The target was the bacterial GlcG protein: MFKLADATTIIDAALTEARVRSLAPLAVAVLDAGGHLIAYKREDGAGIVRFDIAFGKAWGSLGMGFGTRELTERAAKNPTFITILASVSGGRMVPSPGGVLVVDQAGEVIGAVGISGDIGDNDEVCAIVGIERAGFRAAPKGLTD

The starting antibody Fv, numbered sequentially along its heavy (HC) and light (LC) chains, was: VH: QVQLQESGPGLVKPSETLSLTCTVSGFSLDKSGMHWVRQAPGKGLEWLGVISTDGKPYYNTPFTSRLTISVDTSKNQFSLKLSSVTAADTAVYYCARGDKSGDWHWGQGTLVTVSS VL: EIVLTQSPDFQSVTPKEKVTITCRASQSVLYQQHWYQQKPDQSPKLLIKHASQSVSGIPSRFSGSGSGTDFTLTINSLEAEDAATYYCQQNRSGLMTFGQGTKLEIK

Modelled complex:
Amino acid sequence: MFKLADATTIIDAALTEARVRSLAPLAVAVLDAGGHLIAYKREDGAGIVRFDIAFGKAWGSLGMGFGTRELTERAAKNPTFITILASVSGGRMVPSPGGVLVVDQAGEVIGAVGISGDIGDNDEVCAIVGIERAGFRAAPKGLTD
Amino acid sequence: QVQLQESGPGLVKPSETLSLTCTVSGFSLDKSGMHWVRQAPGKGLEWLGVISTDGKPYYNTPFTSRLTISVDTSKNQFSLKLSSVTAADTAVYYCARGDKSGDWHWGQGTLVTVSS
Amino acid sequence: EIVLTQSPDFQSVTPKEKVTITCRASQSVLYQQHWYQQKPDQSPKLLIKHASQSVSGIPSRFSGSGSGTDFTLTINSLEAEDAATYYCQQNRSGLMTFGQGTKLEIK
């Protein structure tokens, strides 16, 4: 069962990794499997759009069933379709790495993490670290990756 | 300008605690984590752990029961303590500063020999 | 734990030849893979970052490629000073690991 304590562990581990890596200030959002926000933290100095981007990365990952690494690759091949999905979803399809599915030991998607603030590759690795430190499997692309 | 220097005893007896200090100068400690890496003679590099400037350490799995990494920001110092050492812990120990670019700054290393 | 396996463990090479060293990760590290050079009695030195990105001050004869689980370091036109041990490293998960190393010697 994915609880607030799990989300807090994910967020804190992700932000600690960001400070170890000297990244720009991050915003980290954790959503449950239904796409509802469980927890959120924003480091001092993160810009005002960062919540919407972080939330959209997590939400879009849940909505599509794969992390935003995969969405980014698909956007490069079919930008028109991804643009339509962004419109249909109200802006919650963010084709940039940093949206990562949270998968339990049984292989079930139980939530998602979205991070914004640095380049997408760095946002993504912080999400992965956060999820793994909480004892879950991270899926930044597909569920078999 | 940026300098990292490991210091500590060169010889430690088995079952005792190995203690090392990394003194850092030439930059602010509030921006990156500090790593410890070791290399046994004739062997490869082995990552031991990292600590952020807020004092949160992360250790490589084999060392979680024996390793303590700490920071004293007022002295620009990072410390390593490895308990219950054996001859297998004989190595050159490096401290290294992490960086966003991936271009870490390494100390020169200090040899620690564990011998009776 | 993510295990990095390098190949070969050792290679004796002639100057000006092309050298290729490979690294295989036990699971995907995306682009969070780096190459280090270590000469005897020296600290490791970063050669290639994020699989294929150049590092300031490193000769252009060094290049990297790959992503995910399979990575390659290439030295075009080997110089005598390139005799060293080369390490693959990953930091995808915050618990970083190094490969076992590849030692290059000059014939």

All structures and binding outcomes here were predicted, with no measurements behind them.

The HC G102Q mutant was expected to bind the target more tightly than the starting design. Neither residue at this CDR-H3 position kept up a target contact, but nearby HC K100 gained packing against target L23, suggesting an indirect effect through the loop. The mutant became the template, the best design so far, on which further mutations were made.

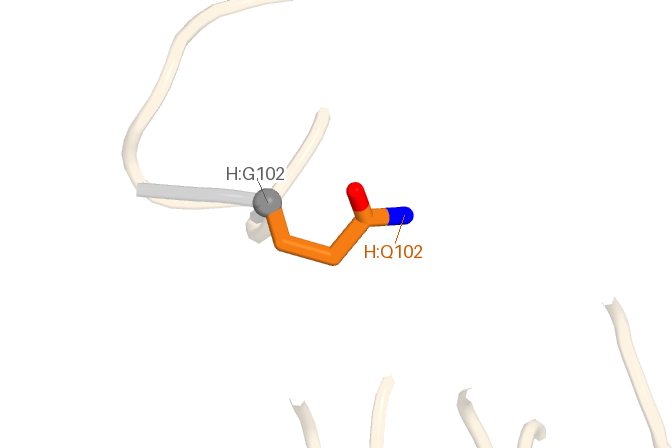
HC G102Q, with the old side chain gray and the new one orange; target residues, blue in close-ups, were too distant to draw. In every panel, a dashed line is a polar contact in that particular model; the text follows the consensus of the predictions, so the two can differ.

In the LC V55L mutant, the modelled hold on the target was far weaker. This CDR-L2 position had no lasting target contact before or after. Elsewhere, HC G33 and HC K100 lost backbone hydrogen bonds to target V20 and R21, respectively, and HC Y58 traded target R133 for V20. The contacts did not explain how the mutation caused these changes. The template was kept.

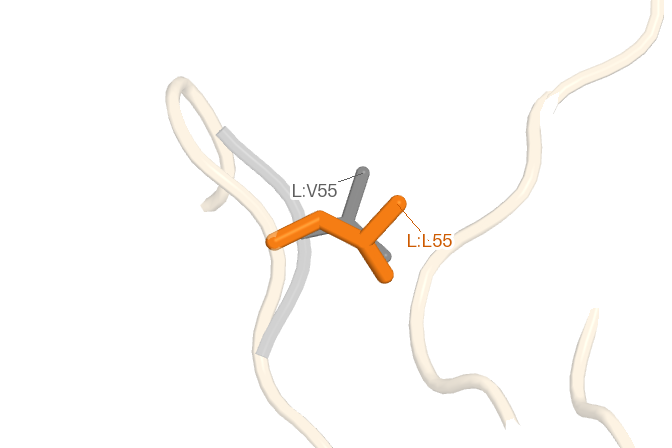
LC V55L, with the old binder overlaid on the new pose and no target residue near enough to draw.

With LC R92F and LC S93G, the predicted binding ranked above the template's. In CDR-L3, the arginine had lain against target I128 and formed a salt bridge with E132. Phenylalanine instead covered target V125, I128 and V129, a hydrophobic helix face suited to an aromatic ring. The serine had only grazed target V129 and E132, whereas the glycine backbone hydrogen-bonded to E17 and R133. The pose shifted too, and HC G33 switched its hydrogen bond from target V20 to S22. Both mutations were carried forward, their separate contributions unknown.

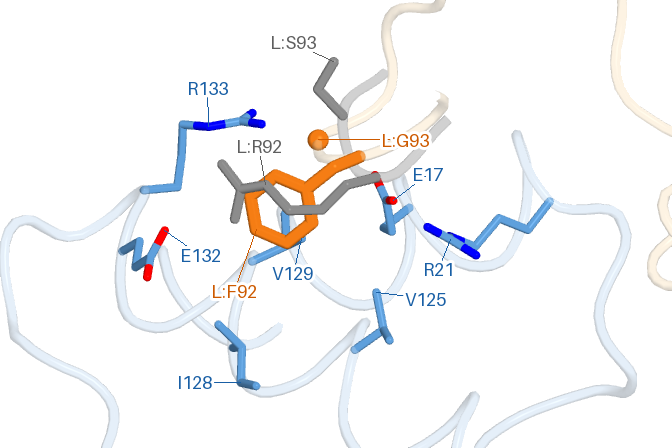
LC R92F and LC S93G near target E17, V125, I128, V129, E132 and R133, with the old binder overlaid on the new pose.

The computed effect of LC L30D with LC N91L was much weaker binding. LC L30 in CDR-L1 had rested on target I128, and LC N91 in CDR-L3 had made a backbone hydrogen bond to target R21. The mutant could not be placed reliably, so its contacts were unknown. A charge beside the hydrophobic helix face may have been costly, but the new leucine could also have disturbed CDR-L3. Neither mutation was kept.

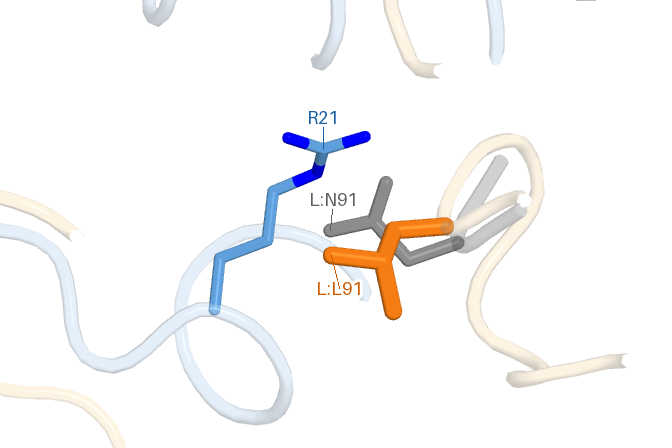
LC N91L beside target R21, with the mutant overlaid on the earlier design's pose.

The mutant carrying HC G33H and LC G93R was expected to bind far less tightly than the template. Both glycines had made backbone hydrogen bonds, HC G33 in CDR-H1 to target S22 and LC G93 to target E17 and R133. No dependable pose emerged. With the backbone so close to the target, one or both sites plausibly lacked room for a large side chain. The template stood.

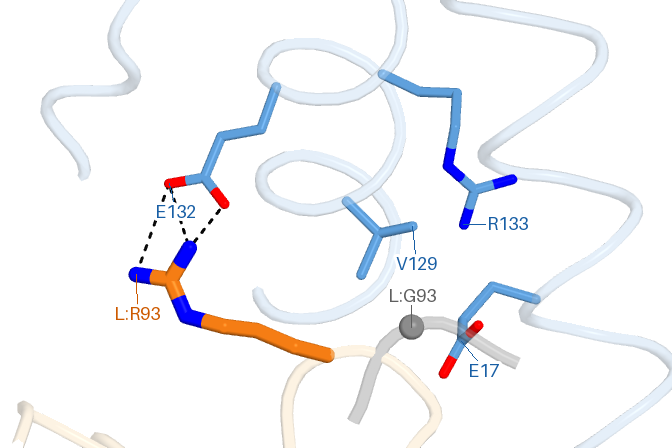
LC G93R with target E17, V129, E132 and R133.

In the mutant with LC L30I and LC G93A, the predicted grip on the target was about the same. Isoleucine only brushed target V125 and I128, where leucine had packed against I128. Alanine gave up the glycine's hydrogen bonds to target E17 and R133 but gained nonpolar contact with V129. The gain may have offset the losses, and neither mutation was adopted.

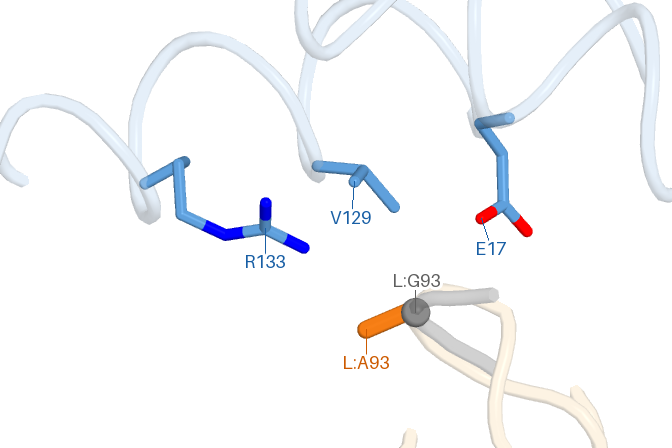
LC G93A with target E17, V129 and R133.

With HC Y58H and LC G94V, the Fv ranked above the template in predicted binding. In CDR-H2, histidine only skimmed target T16 and V20, which tyrosine had leaned on. In CDR-L3, valine kept the backbone hydrogen bond to target E17 and added hydrophobic contact with V20. HC S52 also met target V20, and HC T53 gained hydrogen bonds to the backbone of target R19. These gains apparently outweighed the losses, which included the bond from LC G93 to target R133. The pair entered the template together.

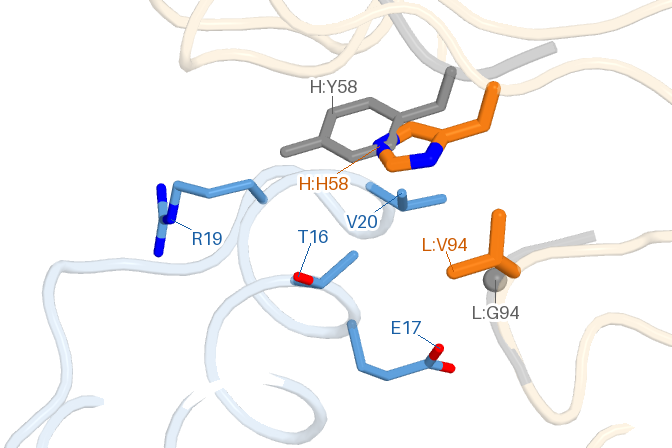
LC G94V and HC Y58H with target T16, E17, R19 and V20.

The predicted effect of HC S32D was that binding got neither appreciably stronger nor weaker. Serine and aspartate at this CDR-H1 position both made only glancing contact with target S22, so the charge seemed to have little to act on. HC G98 gained a backbone hydrogen bond to target S22, while HC K100 lost its packing against target L23. The template was unchanged.

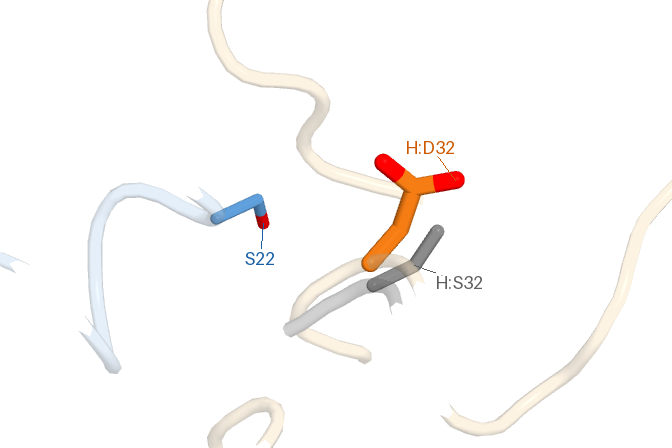
HC S32D beside target S22.

The mutant carrying HC T53E and HC K100Q was expected to bind much less tightly than the template. The CDR-H2 threonine had made several hydrogen bonds with target R19, including to its backbone. Glutamate replaced them with a salt bridge and stayed against target S22. In CDR-H3, glutamine lost the lysine's salt bridge to target D118, kept contact with L23 and gained a backbone hydrogen bond with R21. The new pairings apparently could not make up for the old, though neither mutation could be blamed alone. Both were dropped.

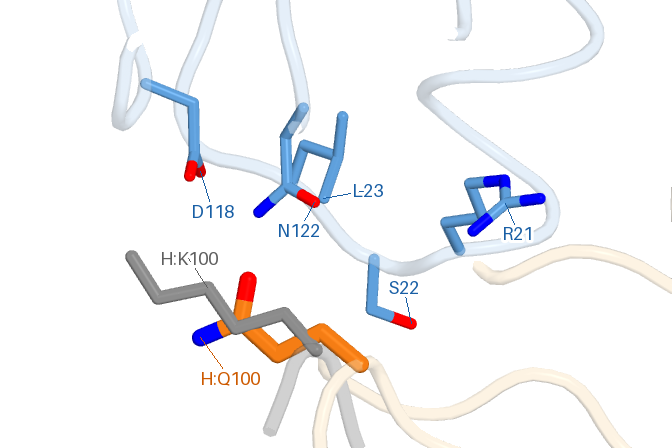
HC K100Q with target R21, S22, L23, D118 and N122.

In the mutant with HC S32N and HC T53Y, the computed hold on the target was weaker. Asparagine, like serine, hardly reached target S22. Tyrosine lay against target R19 but lost the threonine's hydrogen bonds and its contact with S22. The flanking HC S52 and HC D54 also lost their packing against target V20 and R19, respectively. This suggested that a bulky ring spoiled the close fit of CDR-H2, although it was not tested alone. The template was retained.

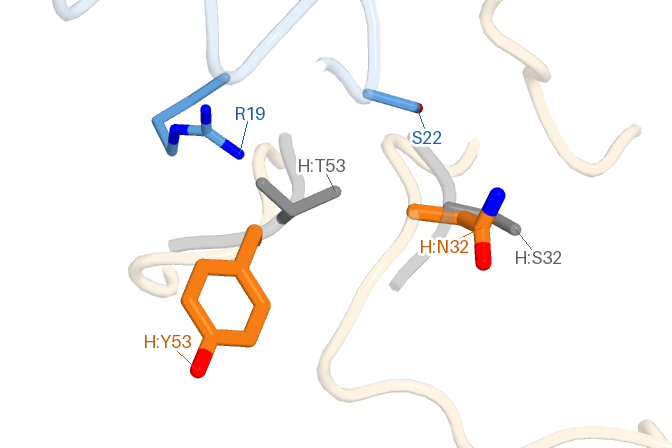
HC T53Y and HC S32N with target R19 and S22.

With HC G33A and LC Y31R, the modelled binding ranked above the template's. Alanine kept the backbone hydrogen bond to target S22 and added packing against V20, so a methyl group seemed to fit where histidine may not have. Neither tyrosine nor arginine at the CDR-L1 site touched the target consistently. The alanine offered the visible explanation, but an indirect contribution from the arginine remained possible. Both joined the template.

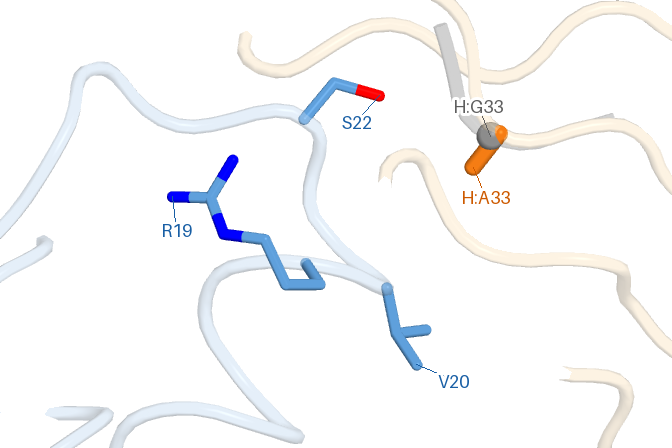
HC G33A with target R19, V20 and S22.

The expected effect of HC S32D on this new template was essentially no change in binding. Once more, either side chain only grazed target S22. HC G98 gained a backbone hydrogen bond to target S22 and LC Q32 settled against target R21, without evident benefit. The mutation was not carried forward.

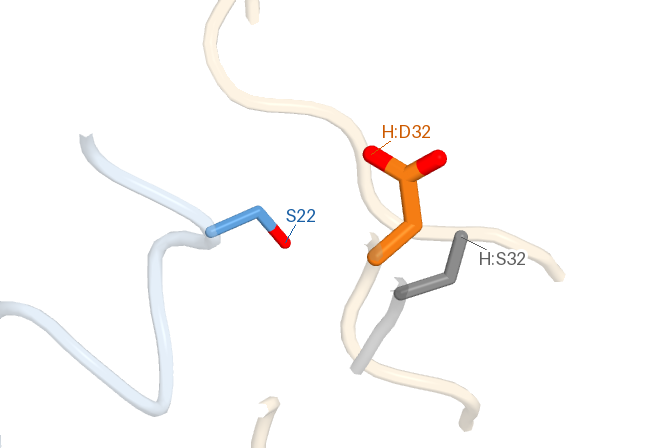
HC S32D next to target S22.

The mutant carrying HC G98L and HC K100S was predicted to bind about as well as the template. In CDR-H3, the glycine had scarcely met target S22, whereas leucine made a backbone hydrogen bond to it and packed against R21. HC Q102 and LC Q32 also gained contacts with target R21. Serine, however, lost the lysine's contacts with target L23 and D118, HC V50 left target V20, and LC V94 lost its bond to target E17. The changes seemed to cancel, and the template stayed.

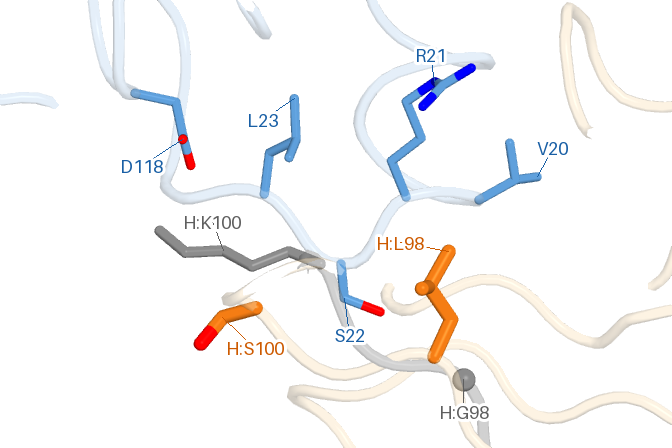
HC K100S and HC G98L with target V20, R21, S22, L23 and D118.

In the mutant with HC S32D and HC G98L, the modelled hold on the target was roughly unchanged. Aspartate remained at the fringe of target S22, and leucine again engaged target R21 and S22. HC V50 again left target V20, and HC K100, though still present, lost target L23 and D118. The leucine therefore appeared to exchange one set of contacts for another. Neither mutation was kept.

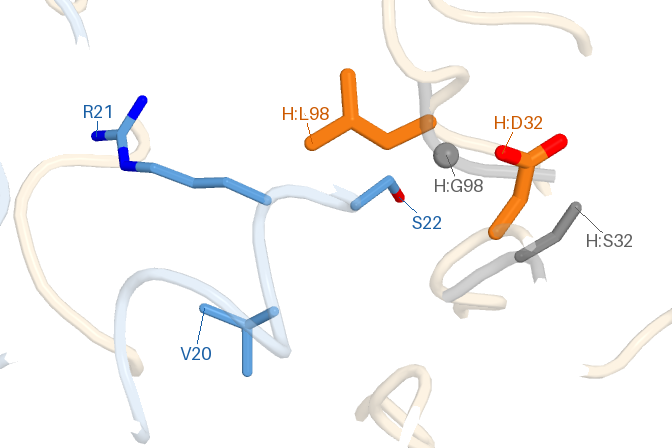
HC G98L and HC S32D with target V20, R21 and S22.

The best design overall carried HC G33A, Y58H and G102Q with LC Y31R, R92F, S93G and G94V. It was predicted to bind far better than the starting Fv, through a confidently modelled interface.

Its sequence was: VH: QVQLQESGPGLVKPSETLSLTCTVSGFSLDKSAMHWVRQAPGKGLEWLGVISTDGKPHYNTPFTSRLTISVDTSKNQFSLKLSSVTAADTAVYYCARGDKSQDWHWGQGTLVTVSS VL: EIVLTQSPDFQSVTPKEKVTITCRASQSVLRQQHWYQQKPDQSPKLLIKHASQSVSGIPSRFSGSGSGTDFTLTINSLEAEDAATYYCQQNFGVLMTFGQGTKLEIK

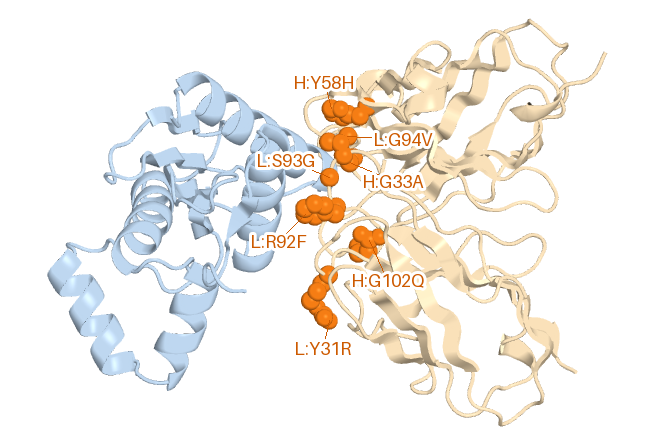
The final complex, with the target pale blue, the binder pale orange and side chains differing from the start as orange spheres.

Overall, the predictions favored nonpolar packing on two target helices, supported by backbone hydrogen bonds. On the face bearing target V125, I128 and V129, they favored an aromatic residue at LC 92 alongside an aliphatic one at LC 30. Around target V20, they favored compact side chains: HC A33, V50 and S52, and LC V94. The hydrogen bonds ran from HC T53 to target R19, HC A33 to target S22, LC Q32 and N91 to target R21, and LC G93 and V94 to target E17. HC 32 tolerated aspartate, and the salt bridge from HC K100 to target D118 was dispensable when HC L98 was present.

On the evidence of paired mutations, the predictions disfavored large residues at HC 33 and LC 93, glutamate or tyrosine at HC 53, and aspartate at LC 30 combined with leucine at LC 91. They also favored keeping valine over leucine at LC 55, even though it lay outside the interface.